# Interface review of an antibody Fv against mitomycin resistance protein

The target was a bacterial mitomycin resistance protein, possibly a single domain of it. Its site combined helical surfaces with neighboring loops, mixing charged residues and small nonpolar patches.

Target sequence: MDTETRKLRDLAGVGRAMEEDFHLLGIRTVEALASSDGDLLYKKLCAKKKVHQDPCVLDTFRCAVAQARNPKLPIEQRNWWWWSRRRKAGKA

Starting antibody Fv: VH: QVQLVQSGAEVKKPGSSVKVSCKASGGTFSTYIFSWVRQAPGQGLEYLGYIGAKYDFVRYNQKFKGRVTITADKSTSTAYMELSSLRSEDTAVYYCARSDEPENPAYSLAYWGQGTMVTVSS VL: DVVMTQSPLSLPVTLGQPASISCRSSQSFGGPFQRKFFYWFQQRPGQSPRRLIYKLSTRSSGVPDRFSGSGSGTDFTLKISRVEAEDVGVYYCMQNLENPPTFGQGTKLEIK

Modelled complex:
């Protein structure tokens, strides 16, 4: 009953570019993403690309990890801008 | 053989700061997660935060935001926790703990130091 | 913060008998991956805590198989199939799904 059937691209806001970033980080499955820390993934991406990434990338990583961990994540929390507002409000 | 050896007991006055060290051996220091947990006398466990030295990644319990600073020195394989503006309710045993897998929070708190008693009194 | 509520808080047990400790969370662990952020710790008298169970049901190295963890949703259980003298101590559940990680208040296991 607890079989994961989603692909990374099934997560809201995860397009080809974001999937490629996850692959660069060694993340290829929803299970692997669910076991990750989104803030650490952001730090690792910046290190691997040797360039500071837009803070919206952090918001999208947090959103993707939350969706991976909870298939029933409330719809509003599946939007990256919900996480952006949370970060800007100092609640991240 | 994983070992975490912490600095010795401290007696502090209210308003001061304390910095507890945790020297790690066994494994590659920078790849593991080091956490700090405290236990007031006769009470339960309270999480303070953690550090991963490889990417200089730190996360804090927001209850202690502004008072706790967690750092690491890769050259000495030592993690540190500093707590400022001490109050009597900060009297506790402070533990460091290490993950048993690199960079994965699900594997946290596998190995524990011996604890450091910090007493805050006037 | 996620609140972890243990019961009982005091558990006297006869040697060789089974023991069961419950932990209830204020937030549901709805999926299998969320349950991997559930833990049990043991603290023997005068010692540092020791991780017993992580990822809901995986025993840490050196933990006897008489210890088992299970649960889902908001309800979790640590079972000891036959209590031995060295099992005396305080047991804590913990969640690491939401920051900050939080512990239950502890269950003191004693031999009658």
């Amino acid at each position: 009953m607890d079989t994961e059937t989603r692909k990374l691209r099934d997560l809201a806001g995860v397009g080809r570019a974001m999937e490629e970033d996850f692959h660069l980080l060694g993340i290829r499955t929803v299970e692997a993403l669910a076991s990750s820390d989104g803030d650490l993934l952001y730090k690792k991406l910046c290190a691997k690309k040797k360039v500071h990434q837009d803070p919206c990338v952090l918001d999208t990583f947090r959103c993707a990890v939350a969706q991976a961990r909870n298939p029933k994540l409330p719809i509003e929390q599946r939007n990256w801008w919900w996480w952006s507002r949370r970060r800007k409000a100092g609640k991240a | 053989q994983v070992q975490l050896v912490q600095s010795g007991a401290e007696v502090k006055k209210p308003g001061s700061s304390v910095k507890v060290s945790c020297k790690a051996s066994g494994g590659t220091f920078s790849t593991y997660i080091f956490s700090w947990v405290r236990q007031a006398p006769g009470q339960g466990l309270e999480y303070l935060g953690y550090i991963g030295a490889k990417y200089d990644f730190v996360r804090y319990n927001q209850k202690f935001k502004g008072r706790v600073t967690i750092t690491a020195d890769k050259s000495t394989s030592t993690a540190y926790m500093e707590l400022s503006s001490l109050r009597s309710e900060d009297t506790a045993v402070y533990y460091c703990a290490r993950s048993d897998e690199p960079e994965n929070p699900a594997y946290s708190l596998a190995y524990w130091g011996q604890g450091t008693m910090v007493t805050v009194s006037s | 913060d996620v609140v972890m509520t243990q019961s009982p808080l005091s558990l006297p047990v006869t040697l060789g008998q089974p023991a069961s400790i419950s932990c209830r969370s204020s937030q549901s662990f709805g999926g299998p991956f969320q349950r991997k952020f559930f833990y049990w710790f043991q603290q023997r008298p005068g010692q540092s805590p020791r991780r017993l169970i992580y990822k809901l049901s995986t025993r840490s190295s050196g933990v006897p198989d008489r210890f088992s963890g299970s649960g889902s949703g908001t309800d979790f259980t640590l079972k000891i199939s036959r209590v031995e003298a060295e099992d005396v101590g305080v047991y804590y559940c913990m969640q690491n799904l939401e920051n900050p990680p939080t512990f239950g208040q502890g269950t003191k296991l004693e031999i009658k």

All structures and binding outcomes here were predicted from models of the complex, and none was measured. Binder residues carry H: for the heavy chain or L: for the light chain, while target residues have no prefix. Numbering runs sequentially along each chain and follows no antibody scheme.

In the starting model, CDR-H2 covered the stretch from Asp37 to Ala47. H:Tyr50 hydrogen-bonded to Asp37, H:Arg59 formed salt bridges with Asp37 and Asp39, and the rings of H:Tyr55 and H:Phe57 lay around Leu40. From CDR-H3, H:Glu103 paired with Lys44.

CDR-L1 covered the rest. L:Pro32 and L:Arg35 met Asp2, L:Phe33 rested against Glu4 and the helix bearing Val30, and L:Gln34 and L:Phe37 reached Arg69. Each trial was made on the working design, meaning the best variant so far, and was compared with it.

## The heavy chain around Lys44

Trial 1 changed H:Tyr55 to Leu, and predicted binding was reduced. The tyrosine had lain across Leu40, Lys44 and Ala47, on successive turns of a helix. The leucine variant could not be placed reliably, so its contacts were unknown. Leucine is nonpolar but lacks a broad, flat face, which may be needed to cover this surface.

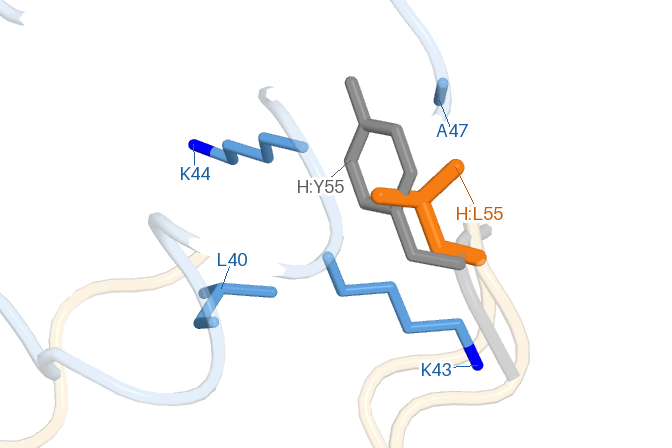
H:Tyr55 to Leu beside Leu40, Lys43, Lys44 and Ala47, with the old side chain in gray, the new one in orange and target residues in blue. The close-ups each come from a single predicted structure, whose polar contacts are dashed; the description keeps to bonds found in a majority of the models.

In trial 2, H:Glu103 to Trp was computed to be unfavorable. The glutamate had formed a salt bridge with Lys44, which a neutral indole cannot reproduce. No dependable arrangement of the complex emerged, leaving both the lost charge and the added bulk as possible causes.

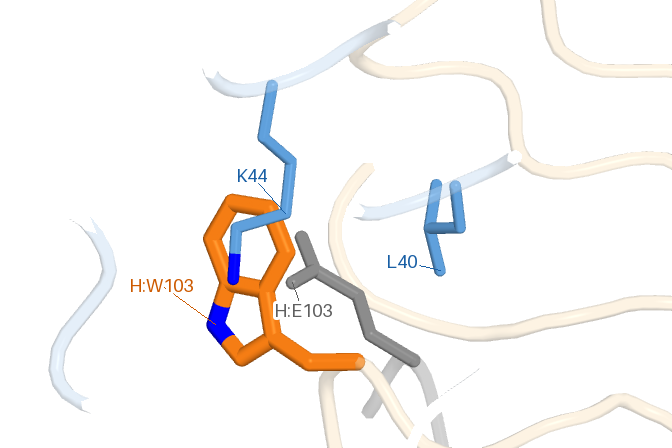
H:Glu103 to Trp, shown with Leu40 and Lys44.

Trial 3 combined H:Tyr55 to Val with H:Asp56 to Arg, and the modelled interaction got weaker. The tyrosine had covered the helix face, whereas the aspartate had only grazed Lys43. Valine offers less surface, and arginine could be repelled by the nearby lysine. With the new geometry uncertain and both substitutions made together, neither could be singled out.

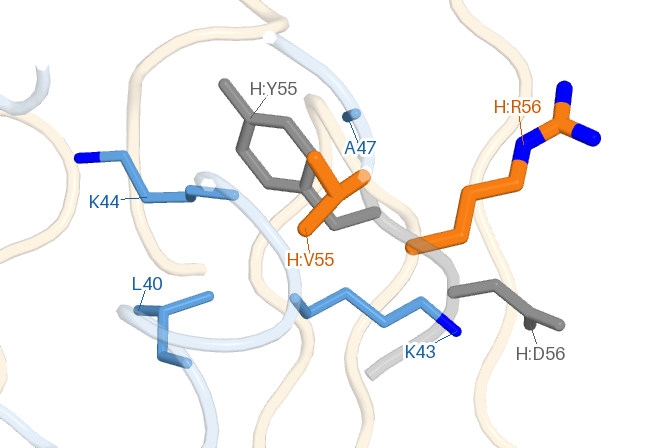
H:Tyr55 to Val and H:Asp56 to Arg, near Leu40, Lys43, Lys44 and Ala47.

## CDR-L1 and the helix from Val30 to Ser35

Trial 4 changed L:Phe33 to Trp and left predicted binding about the same. Phenylalanine had touched Glu4, Val30, Glu31 and Ala34. Tryptophan kept all of these except Val30 and added a hydrogen bond to Glu4. The polar gain may have offset the nonpolar loss, and the working design kept phenylalanine.

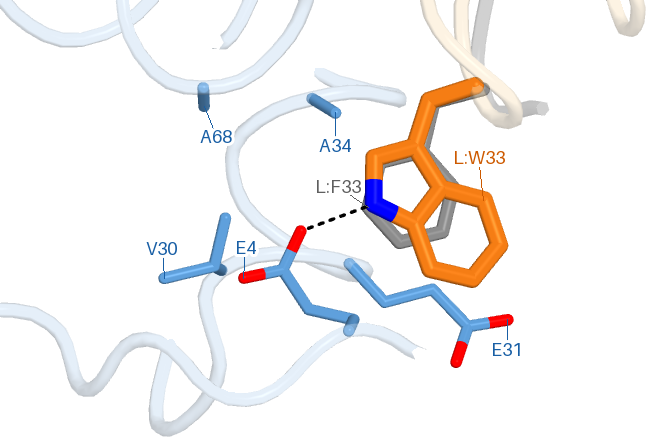
L:Phe33 to Trp among Glu4, Val30, Glu31, Ala34 and Ala68.

H:Tyr55 to Gly and L:Phe33 to Leu, paired in trial 5, were expected to hurt binding greatly. This removed aromatic rings from separate patches, around Leu40 and around Val30, and the model gave no trustworthy placement for the variant. Glycine leaves no side chain to cover the helix and can loosen a loop, but the trial could not separate its effect from that of the leucine.

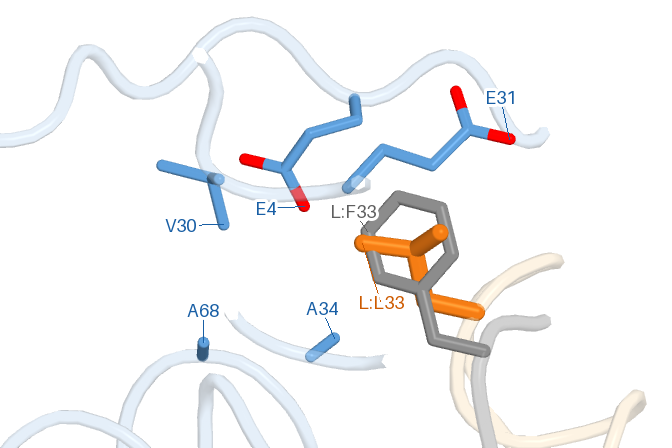
L:Phe33 to Leu, with Glu4, Val30, Glu31, Ala34 and Ala68.

Trial 6 changed L:Phe37 to Asp, and the modelled interaction got much weaker. The ring had rested against Ser35 and Arg69. An aspartate might seem a natural partner for that arginine, but the complex was too uncertain to show any pairing. A plausible reading is that a short, charged group gave up the ring's packing and was costly to shield from water.

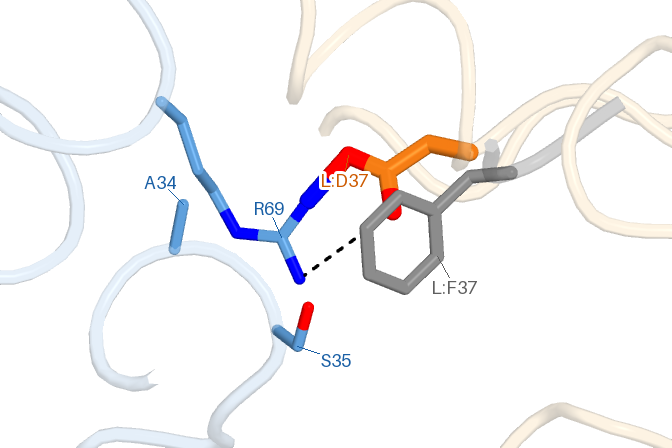
L:Phe37 to Asp next to Ala34, Ser35 and Arg69.

Trial 7 changed L:Phe33 to Ile, and predicted binding was greatly improved. Isoleucine met the same residues as phenylalanine had: Glu4, Val30, Glu31 and Ala34. Elsewhere, H:Asp56 gained a backbone hydrogen bond to Lys43, H:Ala106 reached Ser35 and L:Pro32 reached Thr3, while L:Gln34 lost its packing against Arg69.

The unchanged partners at L:33 did not explain so large an effect. The compact, branched side chain may have fitted the patch more closely and let both chains settle onto the target. L:Ile33 entered the working design.

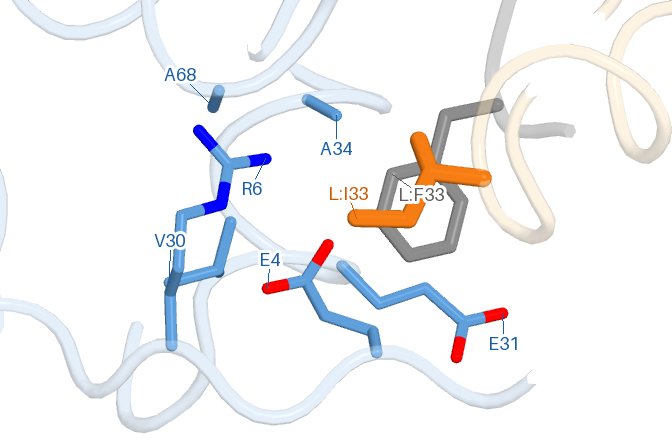
L:Phe33 to Ile, surrounded by Glu4, Arg6, Val30, Glu31, Ala34 and Ala68.

In trial 8, L:Ile33 to Tyr together with L:Phe37 to Trp was computed to be strongly unfavorable. Tyrosine reached Arg69 but left Val30, and tryptophan kept Ser35 and Arg69 but left Ala34. H:Pro105 gained contact with Asp37, as did L:Gln34 with Arg69 and Asn70. However, the bond from H:Asp56 to Lys43 disappeared, along with the contacts of H:Ala106 with Ser35 and L:Pro32 with Asp2. The larger rings may have shifted the Fv, though their separate shares were unknown.

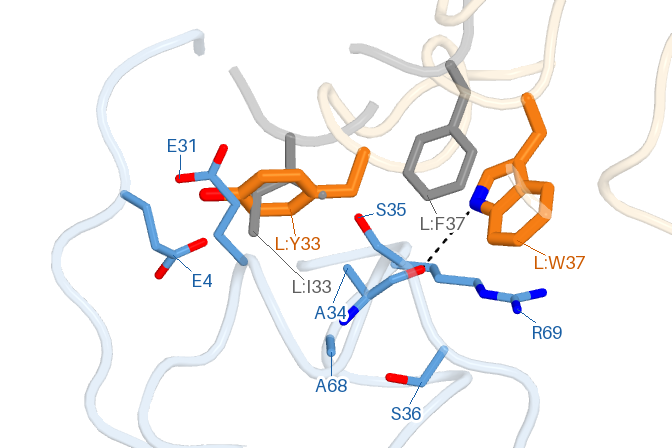
L:Ile33 to Tyr and L:Phe37 to Trp, with target residues including Glu4, Glu31, Ala34, Ser35 and Arg69.

## CDR-H3 between Ser35 and Lys44

Trial 9 changed H:Glu103 to Ser, which sharply reduced predicted binding. Serine is short and uncharged, so it could not preserve the salt bridge to Lys44, and the variant's position on the target remained unresolved. Since small and large neutral replacements had both fared worse, the negative charge was probably what mattered here.

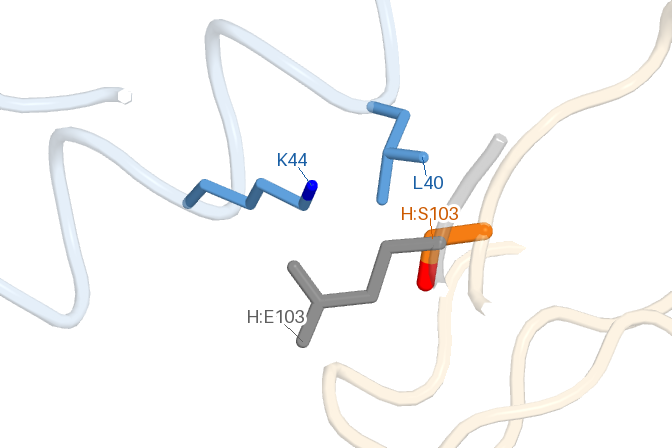
H:Glu103 to Ser beside Leu40 and Lys44.

With H:Pro105 to Leu in trial 10, the modelled interaction got stronger. Proline had only brushed Ser35, Ser36 and Asp37. Leucine settled against Ser35 and Asp37, and its backbone hydrogen-bonded to the backbone of Ser35. H:Tyr55 also gained a backbone hydrogen bond to Lys43, while H:Ala106 parted from Ser35 and L:Phe37 from Arg69.

Proline has no amide hydrogen and restricts the shape of a loop, so the benefit may have come from the backbone as much as from the new side chain. H:Leu105 was carried forward alongside L:Ile33.

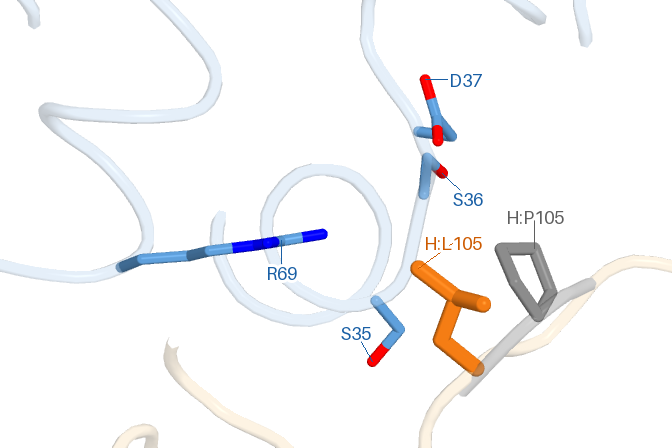
H:Pro105 to Leu, shown with Ser35, Ser36, Asp37 and Arg69.

## Packing positions in CDR-L1 and CDR-H2

In trial 11, L:Phe37 to Ser was expected to hurt binding severely. Phenylalanine had been resting on Ser35, whereas serine made no lasting contact with the target. The hydrogen bonds from H:Tyr55 to Lys43 and from L:Gln34 to the Arg69 backbone were also lost, as was the contact of L:Lys36 with Glu31. Losses across both chains suggested that the ring helped to position the wider interface.

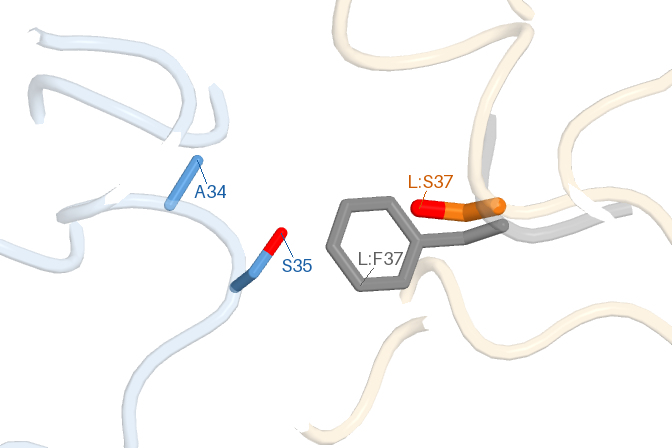
L:Phe37 to Ser near Ala34 and Ser35.

Trial 12 changed H:Tyr55 to Trp, and predicted binding was essentially unchanged. Tryptophan covered Leu40, Lys44 and Ala47 as tyrosine had, and the backbone hydrogen bond to Lys43 remained. Taken with the leucine result, this suggested that an aromatic face mattered more than the tyrosine hydroxyl. The working design retained tyrosine.

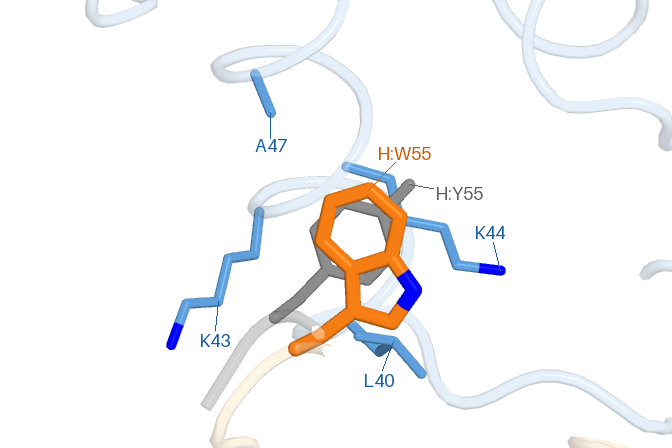
H:Tyr55 to Trp alongside Leu40, Lys43, Lys44 and Ala47.

Trial 13 paired H:Tyr55 to Val with L:Gln34 to Leu, a combination computed to be unfavorable. Valine kept the backbone bond and touched Lys43 and Lys44, but no longer reached Leu40 or Ala47. Leucine lay against Arg69 without the hydrogen bond that glutamine had made to its backbone. L:Pro32 also lost Thr3 and Glu4, and L:Ile33 lost Val30. Either substitution, or both, could have caused the decline.

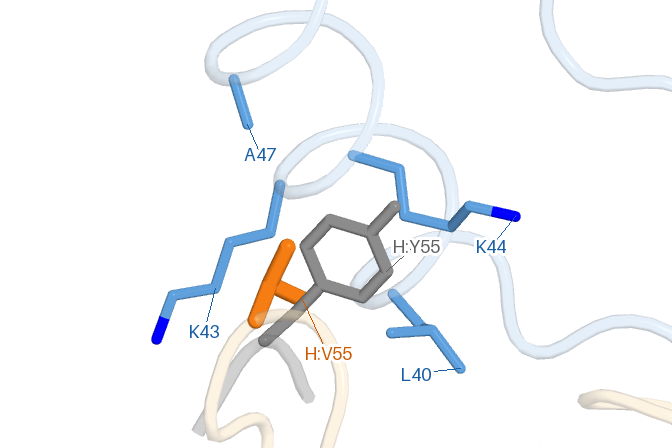
H:Tyr55 to Val, with Leu40, Lys43, Lys44 and Ala47.

After L:Phe37 to Tyr in trial 14, the modelled interaction got weaker. Packing against Ser35 gave way to hydrogen bonds with the backbone of Ala34 and Ser35. A hydroxyl must give up water to make such bonds, and it may also have displaced the ring. The new hydrogen bonds apparently did not repay those costs.

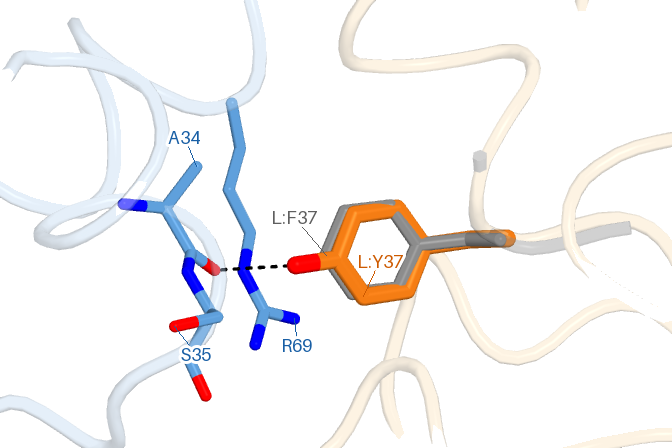
L:Phe37 to Tyr beside Ala34, Ser35 and Arg69.

Trial 15 changed L:Ile33 to Tyr on its own, and predicted binding was greatly reduced. Tyrosine kept Glu4 and Glu31 and touched Ala34, but missed Val30. L:Gln34 gained packing against Arg69 and Asn70, while H:Leu105 lost its packing against Ser35 and L:Pro32 left Thr3 and Glu4.

Every aromatic residue tried at L:33 had therefore ranked below isoleucine, consistent with a patch that suited a compact aliphatic group. Tyrosine could also have accounted for the drop in trial 8, so the effect of L:Trp37 remained open.

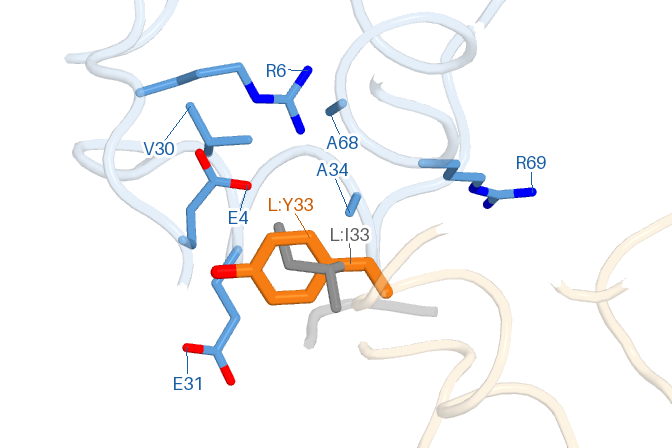
L:Ile33 to Tyr among target residues including Glu4, Val30, Glu31, Ala34 and Arg69.

## Positions bordering the contact residues

In trial 16, H:Gly52 to Val together with L:Phe38 to Leu was expected to help binding. Neither original residue had made a consistent contact with the target. The valine just reached Leu40, the leucine still made no stable contact, and L:Lys36 lost its contact with Glu31.

These contacts did not explain the gain. Valine might have stiffened CDR-H2, or leucine might have altered packing within the Fv, but neither was tested alone. Both substitutions joined the working design.

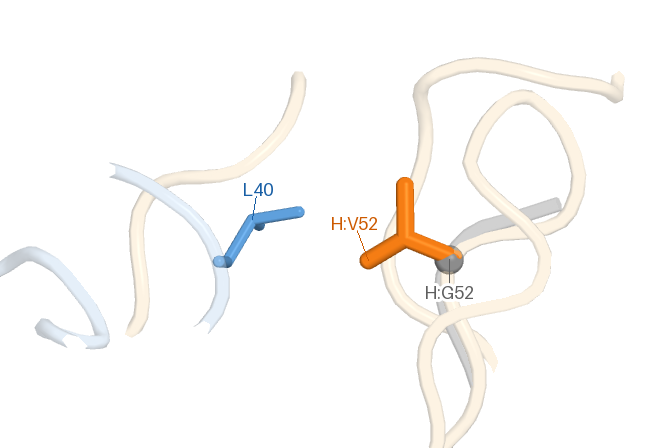
H:Gly52 to Val, shown with Leu40.

## The interface as a whole

The best design of the series came from trial 16. It carried L:Phe33 to Ile, H:Pro105 to Leu, H:Gly52 to Val and L:Phe38 to Leu. Its predicted binding was far better than that of the start, and its interface was modelled with confidence.

Final design: VH: QVQLVQSGAEVKKPGSSVKVSCKASGGTFSTYIFSWVRQAPGQGLEYLGYIVAKYDFVRYNQKFKGRVTITADKSTSTAYMELSSLRSEDTAVYYCARSDEPENLAYSLAYWGQGTMVTVSS VL: DVVMTQSPLSLPVTLGQPASISCRSSQSFGGPIQRKFLYWFQQRPGQSPRRLIYKLSTRSSGVPDRFSGSGSGTDFTLKISRVEAEDVGVYYCMQNLENPPTFGQGTKLEIK

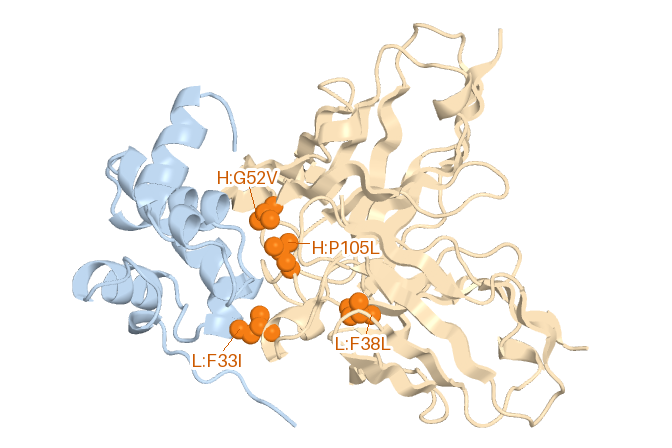
The whole final complex, with the target in pale blue, the binder in pale orange and the side chains that differ from the start as orange spheres.

On the heavy chain, the predictions favored aromatic cover for the Leu40 helix, flanked by complementary charges. That meant tyrosine or tryptophan at H:55 and glutamate at H:103, opposite Lys44. Leucine was preferred to proline at H:105, where the backbone could bond to Ser35. H:Tyr50, H:Phe57 and H:Arg59 engaged the acidic patch around Asp37 in both the starting and final models, although none was varied.

On the light chain, the predictions favored closely fitting nonpolar side chains: isoleucine at L:33 against Val30 and its neighbors, and phenylalanine at L:37 against Ala34 and Ser35. Around them, L:Pro32 and L:Arg35 held the target's N-terminal segment, while L:Gln34 and L:Leu97 met Arg69. H:Val52 and L:Leu38 were supported only as a pair.

The predictions argued against neutral replacements at H:103, smaller nonaromatic residues at H:55, aromatic rings in place of L:Ile33, and aspartate, serine or tyrosine at L:37. At the CDR-L1 packing positions, they favored a good nonpolar fit over an added hydrogen bond.